The target was outer membrane protein assembly factor BamB: MKLFRMMFLGLFFSTALITQVSAAPIEDYDFQQERMKLTPDSVMVISTFDSEDHVTAYTYAGVRLWNAPFHAKILSWQIAGDFVFIFSKDRKGTKTYITCLNRHTGAPIWQKP

The starting antibody Fv, numbered sequentially along each chain, was: VH: EVQLVQSGAEVKKPGSSVKVSCKASGGTSDNNNISWVRQAPGQGLEWMGGIYAINGTTNYAQKFQGRVTITADESTSTAYMELSSLRSEDTAVYYCAREVFDEESGGFYLDSWGQGTLVTVSS VL: NFMLTQPHSVSESPGKTVTISCTRSSGSISKLSIYWYQQRPGSAPTTVIYRGNKRPSGVPDRFSGSIDSSSNSASLTISGLKTEDEADYYCQSYDMRTDKFVFGGGTKLTVL

A model of the two together, with the target as the first chain:
Amino acid sequence: MKLFRMMFLGLFFSTALITQVSAAPIEDYDFQQERMKLTPDSVMVISTFDSEDHVTAYTYAGVRLWNAPFHAKILSWQIAGDFVFIFSKDRKGTKTYITCLNRHTGAPIWQKP
Amino acid sequence: EVQLVQSGAEVKKPGSSVKVSCKASGGTSDNNNISWVRQAPGQGLEWMGGIYAINGTTNYAQKFQGRVTITADESTSTAYMELSSLRSEDTAVYYCAREVFDEESGGFYLDSWGQGTLVTVSS
Amino acid sequence: NFMLTQPHSVSESPGKTVTISCTRSSGSISKLSIYWYQQRPGSAPTTVIYRGNKRPSGVPDRFSGSIDSSSNSASLTISGLKTEDEADYYCQSYDMRTDKFVFGGGTKLTVL
Repeated sequence: MKLFRMMFLGLFFSTALITQVSAAPIEDYDFQQERMKLTPDSVMVISTFDSEDHVTAYTYAGVRLWNAPFHAKILSWQIAGDFVFIFSKDRKGTKTYITCLNRHTGAPIWQKP
Repeated sequence: EVQLVQSGAEVKKPGSSVKVSCKASGGTSDNNNISWVRQAPGQGLEWMGGIYAINGTTNYAQKFQGRVTITADESTSTAYMELSSLRSEDTAVYYCAREVFDEESGGFYLDSWGQGTLVTVSS
Repeated sequence: NFMLTQPHSVSESPGKTVTISCTRSSGSISKLSIYWYQQRPGSAPTTVIYRGNKRPSGVPDRFSGSIDSSSNSASLTISGLKTEDEADYYCQSYDMRTDKFVFGGGTKLTVL
């Protein structure tokens, strides 16, 4: 969930459980859902560890395929075909970048300001 | 656009190492991804490996894994390829080339090839 | 993980048309981007086809590239052959899953 209301789905489902699961404020979760994305053969996750954001890919069996650390804050990301596009802000917060990763290996194909 | 100039020819003994340089000029110093390709006399092109400029990530052809080390010095816009434990069959011309990501097709190709560096391994 | 196979040599007379093939060993050629290089004796390779069928500045329009899914191959076609076209030609692709370049074995073009 977005923070303090994640279990909302279970809680405010006391009488309209099933419909609220489907009708929960999607907007509140768009930000949260952006931390996990699925491809046909992998699960990709953004996590924060030691004040650094990471993009990590796993098989559906949970085996780590690769991990890409970012010395920056990831603002958004999108998976398209063989690529992962990461929009990030540097540590000072003064510059933004788009980084293109190879979806299969995590290799940084290009980065543009 | 980008010009790649390689270090001069070398004669080496079996069991030694060689380090070939590849200096880039005329382009931006950023994002010059470099591949190394060799060609033995009378033979075809053989990709050895490459390096991503953004973070120094390398990838090597399996045949050379463990013997090749590719590095880059961003401050001088120079990439290096070091091949260790040389054998006579390592006698070849070694090329560097700039990797280009083709945004329309999603593929990769090589442009701006260096002039080549002949490495001769003989006793 | 695949290979690209080319004929060792081809020959044709000036003014004629030649086609050099590049066959993918496993998987569909249609899923690859194929690039072509020309290498004259004693020189570094130069790109003659990229983006499937586009030519860098300075490459004559008599050079063209194509893909044939039924034979699982790419082709470089050179029309109006000139003696200056005598060179070695390489196809190349890229294995996205492993971040590796894949070259064909090369084809020696002789213009008789």

Every structure and binding outcome described here was computed rather than measured.

## Variant 1

Phenylalanine in place of heavy-chain Thr57, in CDR-H2, was predicted to improve binding. Threonine had only grazed target Pro108, whereas the ring packed against Thr105, Ala107 and Pro108. The larger side chain probably covered loop surface that threonine could not reach. This variant became the running best.

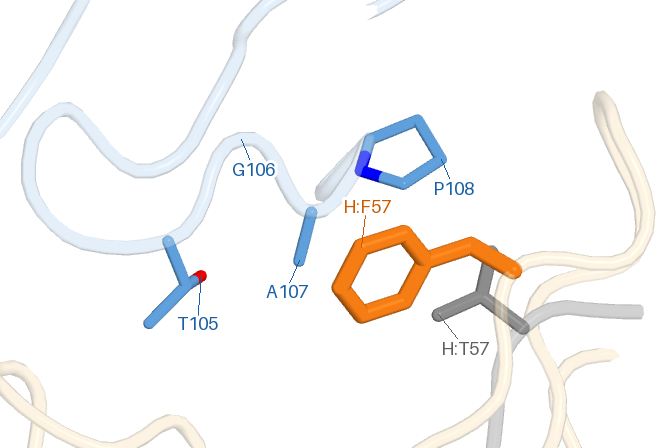
Phenylalanine (orange) in place of heavy-chain Thr57 (gray), with target Thr105 to Pro108 (blue). Dashes in these pictures mark polar contacts in a single prediction; only those that persist from model to model count as bonds in the text.

## Variant 2

Serine in place of light-chain Asp99, in CDR-L3, was predicted to be neutral. Serine kept aspartate's packing against target Thr105 and hydrogen-bonded to Asn102 and Thr105. Losses elsewhere may have offset this: heavy-chain Tyr52 no longer packed against target Ile109, nor light-chain Arg97 against target His104. Aspartate was retained.

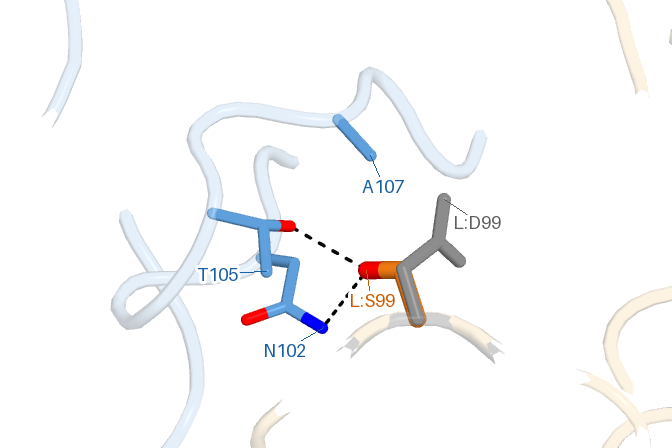
Serine in place of light-chain Asp99, with target Asn102, Thr105 and Ala107.

## Variant 3

With proline in place of heavy-chain Phe108, in CDR-H3, predicted binding was far weaker. Phenylalanine had rested against target Ile109, while proline made no steady contact. The swap probably cost hydrophobic packing and may also have distorted the loop. It was dropped.

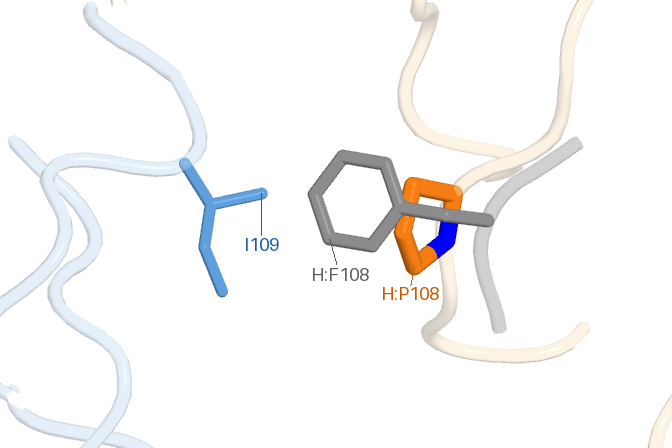
Proline in place of heavy-chain Phe108, with target Ile109.

## Variant 4

Isoleucine in place of heavy-chain Asn33, in CDR-H1, was predicted to be strongly deleterious and was not kept. Asparagine had brushed target Ile109, isoleucine brushed Pro108 and Ile109, and heavy-chain Tyr52 lost its packing against target Ile109. These small shifts did not explain so large an effect.

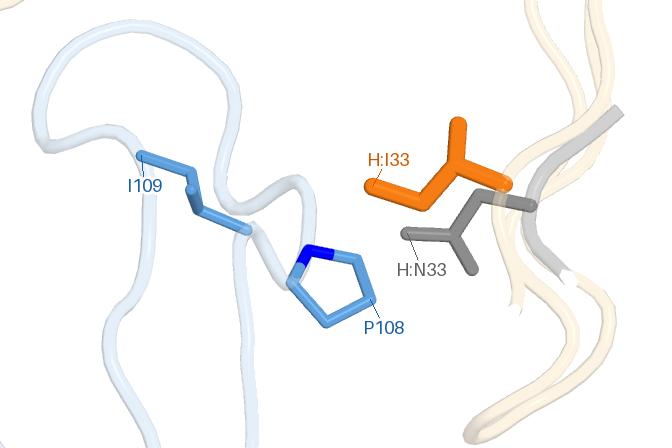
Isoleucine in place of heavy-chain Asn33, with target Pro108 and Ile109.

## Variant 5

Aspartate in place of heavy-chain Asn33, leucine in place of heavy-chain Ile54 and histidine in place of light-chain Asp95 were together predicted to be beneficial. Aspartate still only skimmed target Ile109, and light-chain position 95 made no steady contact before or after. In CDR-H2, leucine kept target Pro108 and Gln111 but lost Trp110. Heavy-chain Phe57 gained target Gly106, while heavy-chain Tyr52 lost target Ile109. No single swap could be credited, and all three entered the running best.

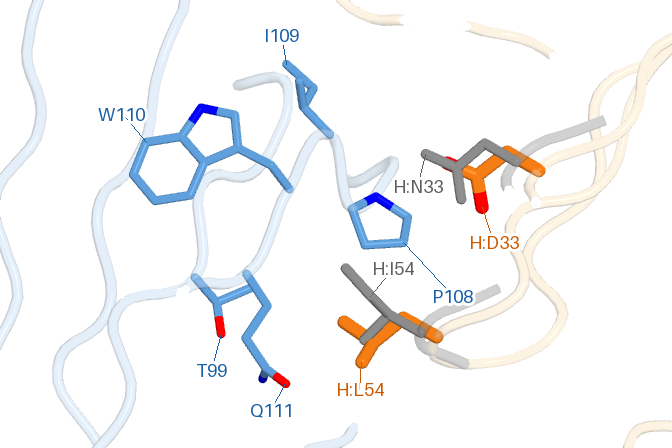
Leucine and aspartate in place of heavy-chain Ile54 and Asn33, with target Thr99 and Pro108 to Gln111.

## Variant 6

Methionine in place of heavy-chain Tyr52, arginine in place of heavy-chain Phe101 and tyrosine in place of light-chain Met96 were predicted to impair binding severely. On the target, the original tyrosine had covered Ala107 and Pro108; the phenylalanine, Phe83, Ile109 and Trp110; and the methionine, Asp82 and Phe83. The variant could not be placed reliably, so its contacts were unknown, although a charge facing that hydrophobic patch was one plausible cause. The running best stood.

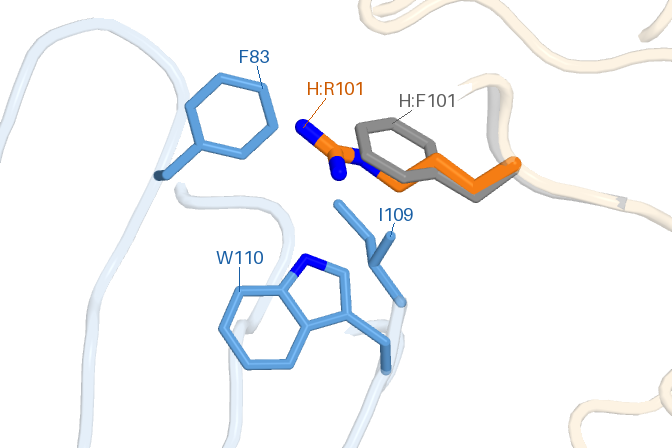
Arginine in place of heavy-chain Phe101, overlaid on the earlier design's pose, with target Phe83, Ile109 and Trp110.

## Variant 7

The variant with methionine in place of heavy-chain Glu99, in CDR-H3, was predicted to bind better and became the running best. Neither residue touched the target steadily, so contacts did not explain the gain. Removing the charge may have helped the loop settle.

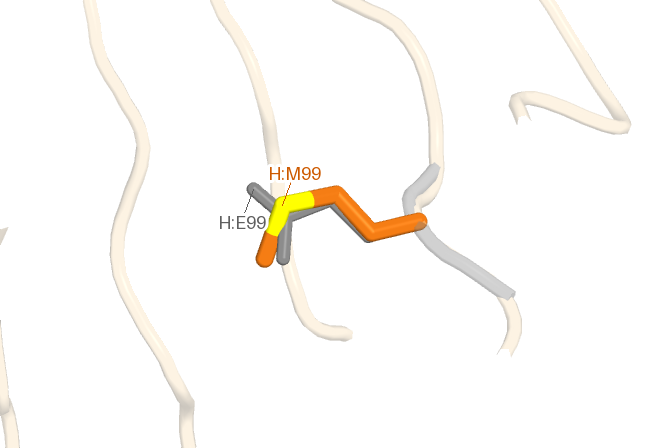
Methionine in place of heavy-chain Glu99, with no target residue close enough to draw.

## Variant 8

With phenylalanine in place of heavy-chain Leu110, serine in place of light-chain Ile29 and tryptophan in place of light-chain Phe101, predicted binding was stronger. These positions, in CDR-H3, CDR-L1 and CDR-L3 respectively, lacked steady target contact before and after. The effect was presumably indirect, perhaps through packing within the antibody. All three swaps were carried forward.

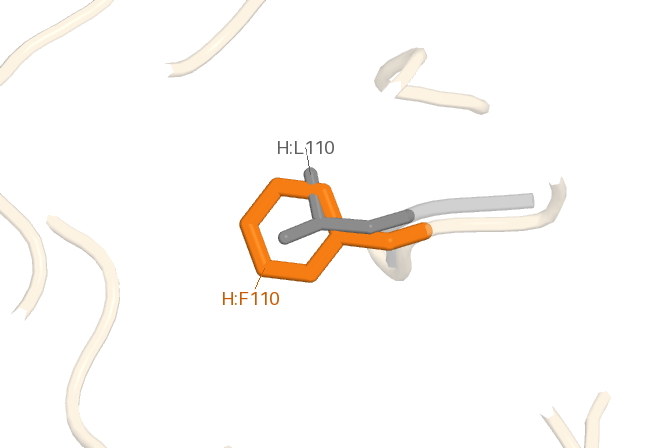
Phenylalanine in place of heavy-chain Leu110, with no target residue near enough to show.

## Variant 9

Valine in place of both heavy-chain Asp33 and Asn55, with asparagine in place of light-chain Arg97, was predicted to be highly deleterious. Aspartate had grazed target Ile109, and heavy-chain Asn55 had lain against target Pro108. Arginine had formed a salt bridge with target Asp41 and packed against His104, despite the nearby positive charge of target Arg103. No reliable complex emerged, so losing the bridge was only one possible cause. The swaps were discarded.

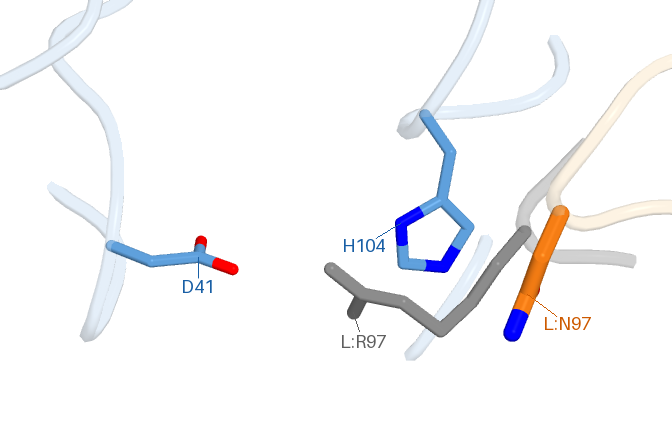
Asparagine in place of light-chain Arg97, with target Asp41 and His104.

## Variant 10

Three heavy-chain swaps, isoleucine in place of Leu54, threonine in place of Phe57 and isoleucine in place of Phe108, gave much weaker predicted binding. Position 54 kept its contacts, but threonine reached only Pro108 of the target's Thr105 to Pro108 stretch, and position 108 now merely brushed target Ile109. Heavy-chain Tyr52 regained that residue, but the salt bridges from heavy-chain Glu103 to target Lys112 and light-chain Arg97 to target Asp41 disappeared. Removing both rings may have loosened the whole interface. None was kept.

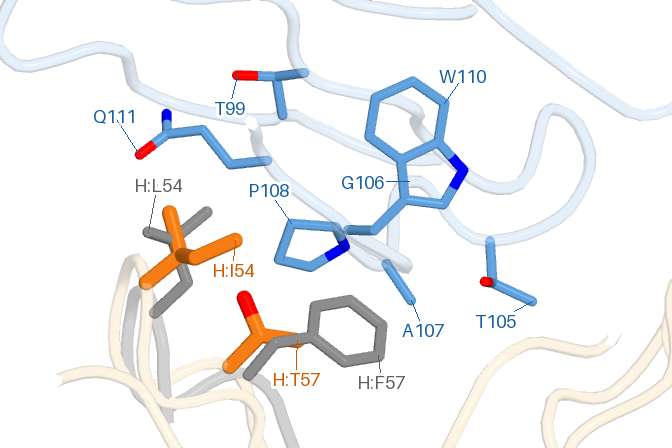
Threonine and isoleucine in place of heavy-chain Phe57 and Leu54, with target Thr105 to Pro108, Trp110 and Gln111.

## Variant 11

Isoleucine in place of heavy-chain Leu54, on its own, left predicted binding essentially unchanged. It kept target Gln111 and traded Pro108 for Trp110, apparently an even exchange. This suggested that the other swaps had driven variants 5 and 10. Leucine stayed.

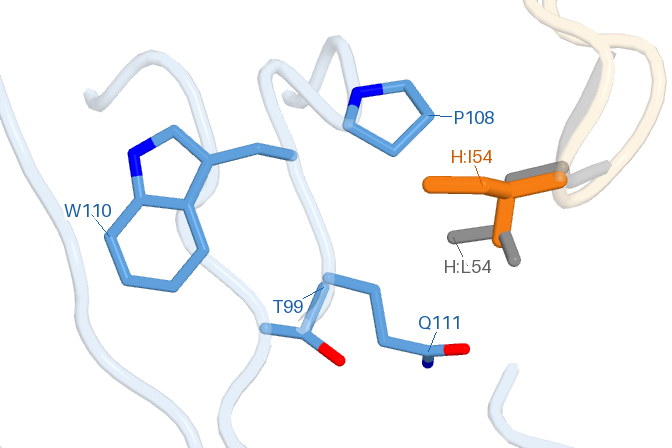
Isoleucine in place of heavy-chain Leu54, with target Thr99, Pro108, Trp110 and Gln111.

## Variant 12

Glutamine in place of light-chain Met96, in CDR-L3, was predicted to impair binding. Both residues packed against target Asp82 and Phe83 and made a backbone hydrogen bond with Asn102, so contacts alone gave no explanation. A polar amide may have suited target Phe83 less well than methionine, which was retained.

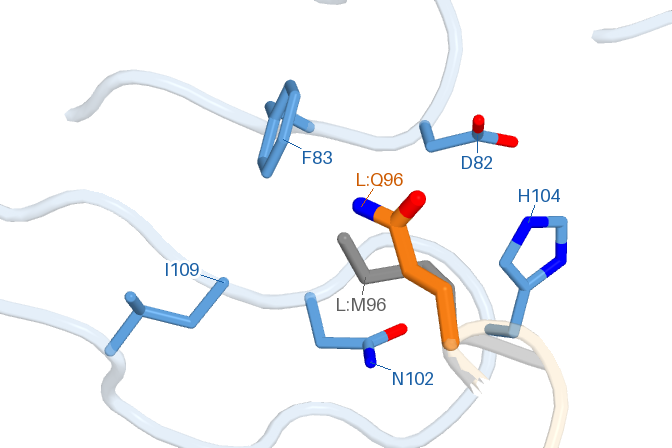
Glutamine in place of light-chain Met96, with target Asp82, Phe83 and Asn102.

## Variant 13

The variant with tyrosine in place of both heavy-chain Phe57 and Phe101, and phenylalanine in place of light-chain Tyr94, was predicted to bind worse. Position 57 lost target Gly106, position 101 kept its contacts, and position 94 lost a hydrogen bond to target Asn102. Either the missing hydroxyl or the added ones could have been responsible. The running best was unchanged.

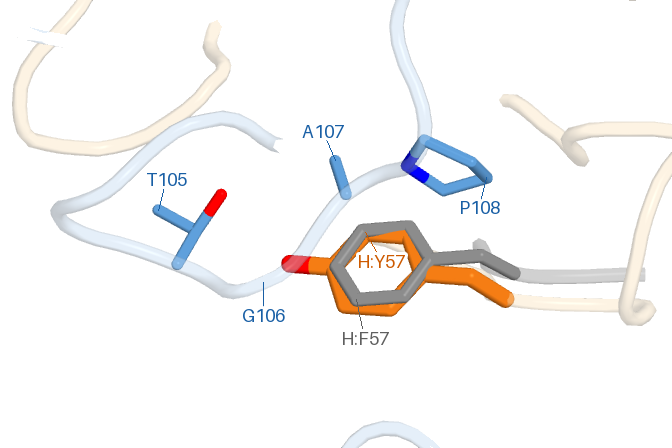
Tyrosine in place of heavy-chain Phe57, with target Thr105 to Pro108.

## Variant 14

Phenylalanine in place of heavy-chain Tyr52, threonine in place of heavy-chain Phe57 and glutamate in place of light-chain Lys54 were predicted to weaken binding greatly. Position 52 still covered target Ala107 and Pro108, and the light-chain site, in CDR-L2, had no steady contact either way. Threonine gave up target Thr105, Gly106 and Ala107, a likely contributor given variant 1. The swaps were not adopted.

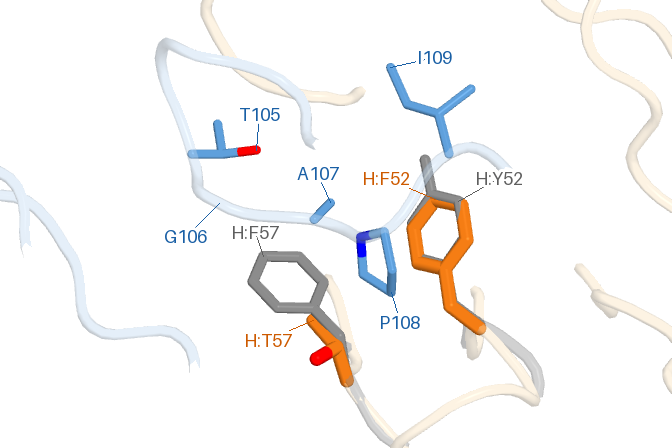
Threonine and phenylalanine in place of heavy-chain Phe57 and Tyr52, with target Thr105 to Ile109.

## Final design

Variant 8 was the best overall, with a confidently modelled interface and far stronger predicted binding than the start. It carried heavy-chain Asp33, Leu54, Phe57, Met99 and Phe110, and light-chain Ser29, His95 and Trp101.

Its sequence was: VH: EVQLVQSGAEVKKPGSSVKVSCKASGGTSDNNDISWVRQAPGQGLEWMGGIYALNGFTNYAQKFQGRVTITADESTSTAYMELSSLRSEDTAVYYCARMVFDEESGGFYFDSWGQGTLVTVSS VL: NFMLTQPHSVSESPGKTVTISCTRSSGSSSKLSIYWYQQRPGSAPTTVIYRGNKRPSGVPDRFSGSIDSSSNSASLTISGLKTEDEADYYCQSYHMRTDKWVFGGGTKLTVL

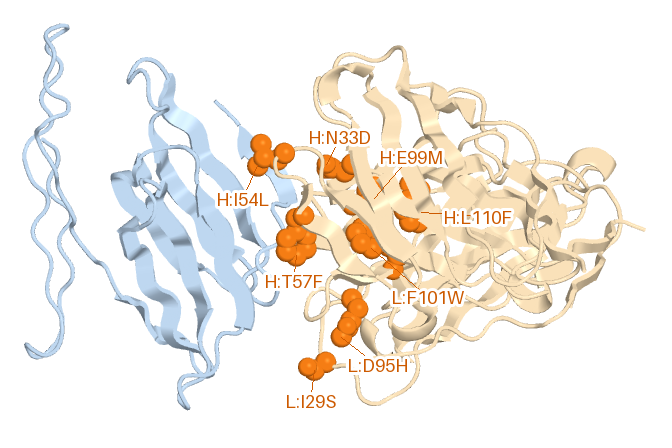
The final complex, with the target pale blue, the binder pale orange and side chains that differ from the start as orange spheres.

The predictions favored hydrophobic cover of target Phe83 and Thr105 to Gln111. On the heavy chain, this meant phenylalanine at 57 over the target loop, at 101 against target Phe83, Ile109 and Trp110, and at 108 against target Ile109. Heavy-chain Tyr52, Asn55 and either leucine or isoleucine at 54 lay alongside. Methionine was preferred to glutamine at light-chain 96, and to glutamate at the non-contacting heavy-chain 99.

The favored design also paired heavy-chain Glu103 with target Lys112, light-chain Arg97 with target Asp41 and light-chain Tyr94 with target Asn102, although none was tested alone. The predictions disfavored giving up the rings at heavy-chain 57 or 108, and placing isoleucine at heavy-chain 33, where a small polar residue appeared safer. Arginine at heavy-chain 101 and valine at heavy-chain 33 were suspect, but only from combined swaps.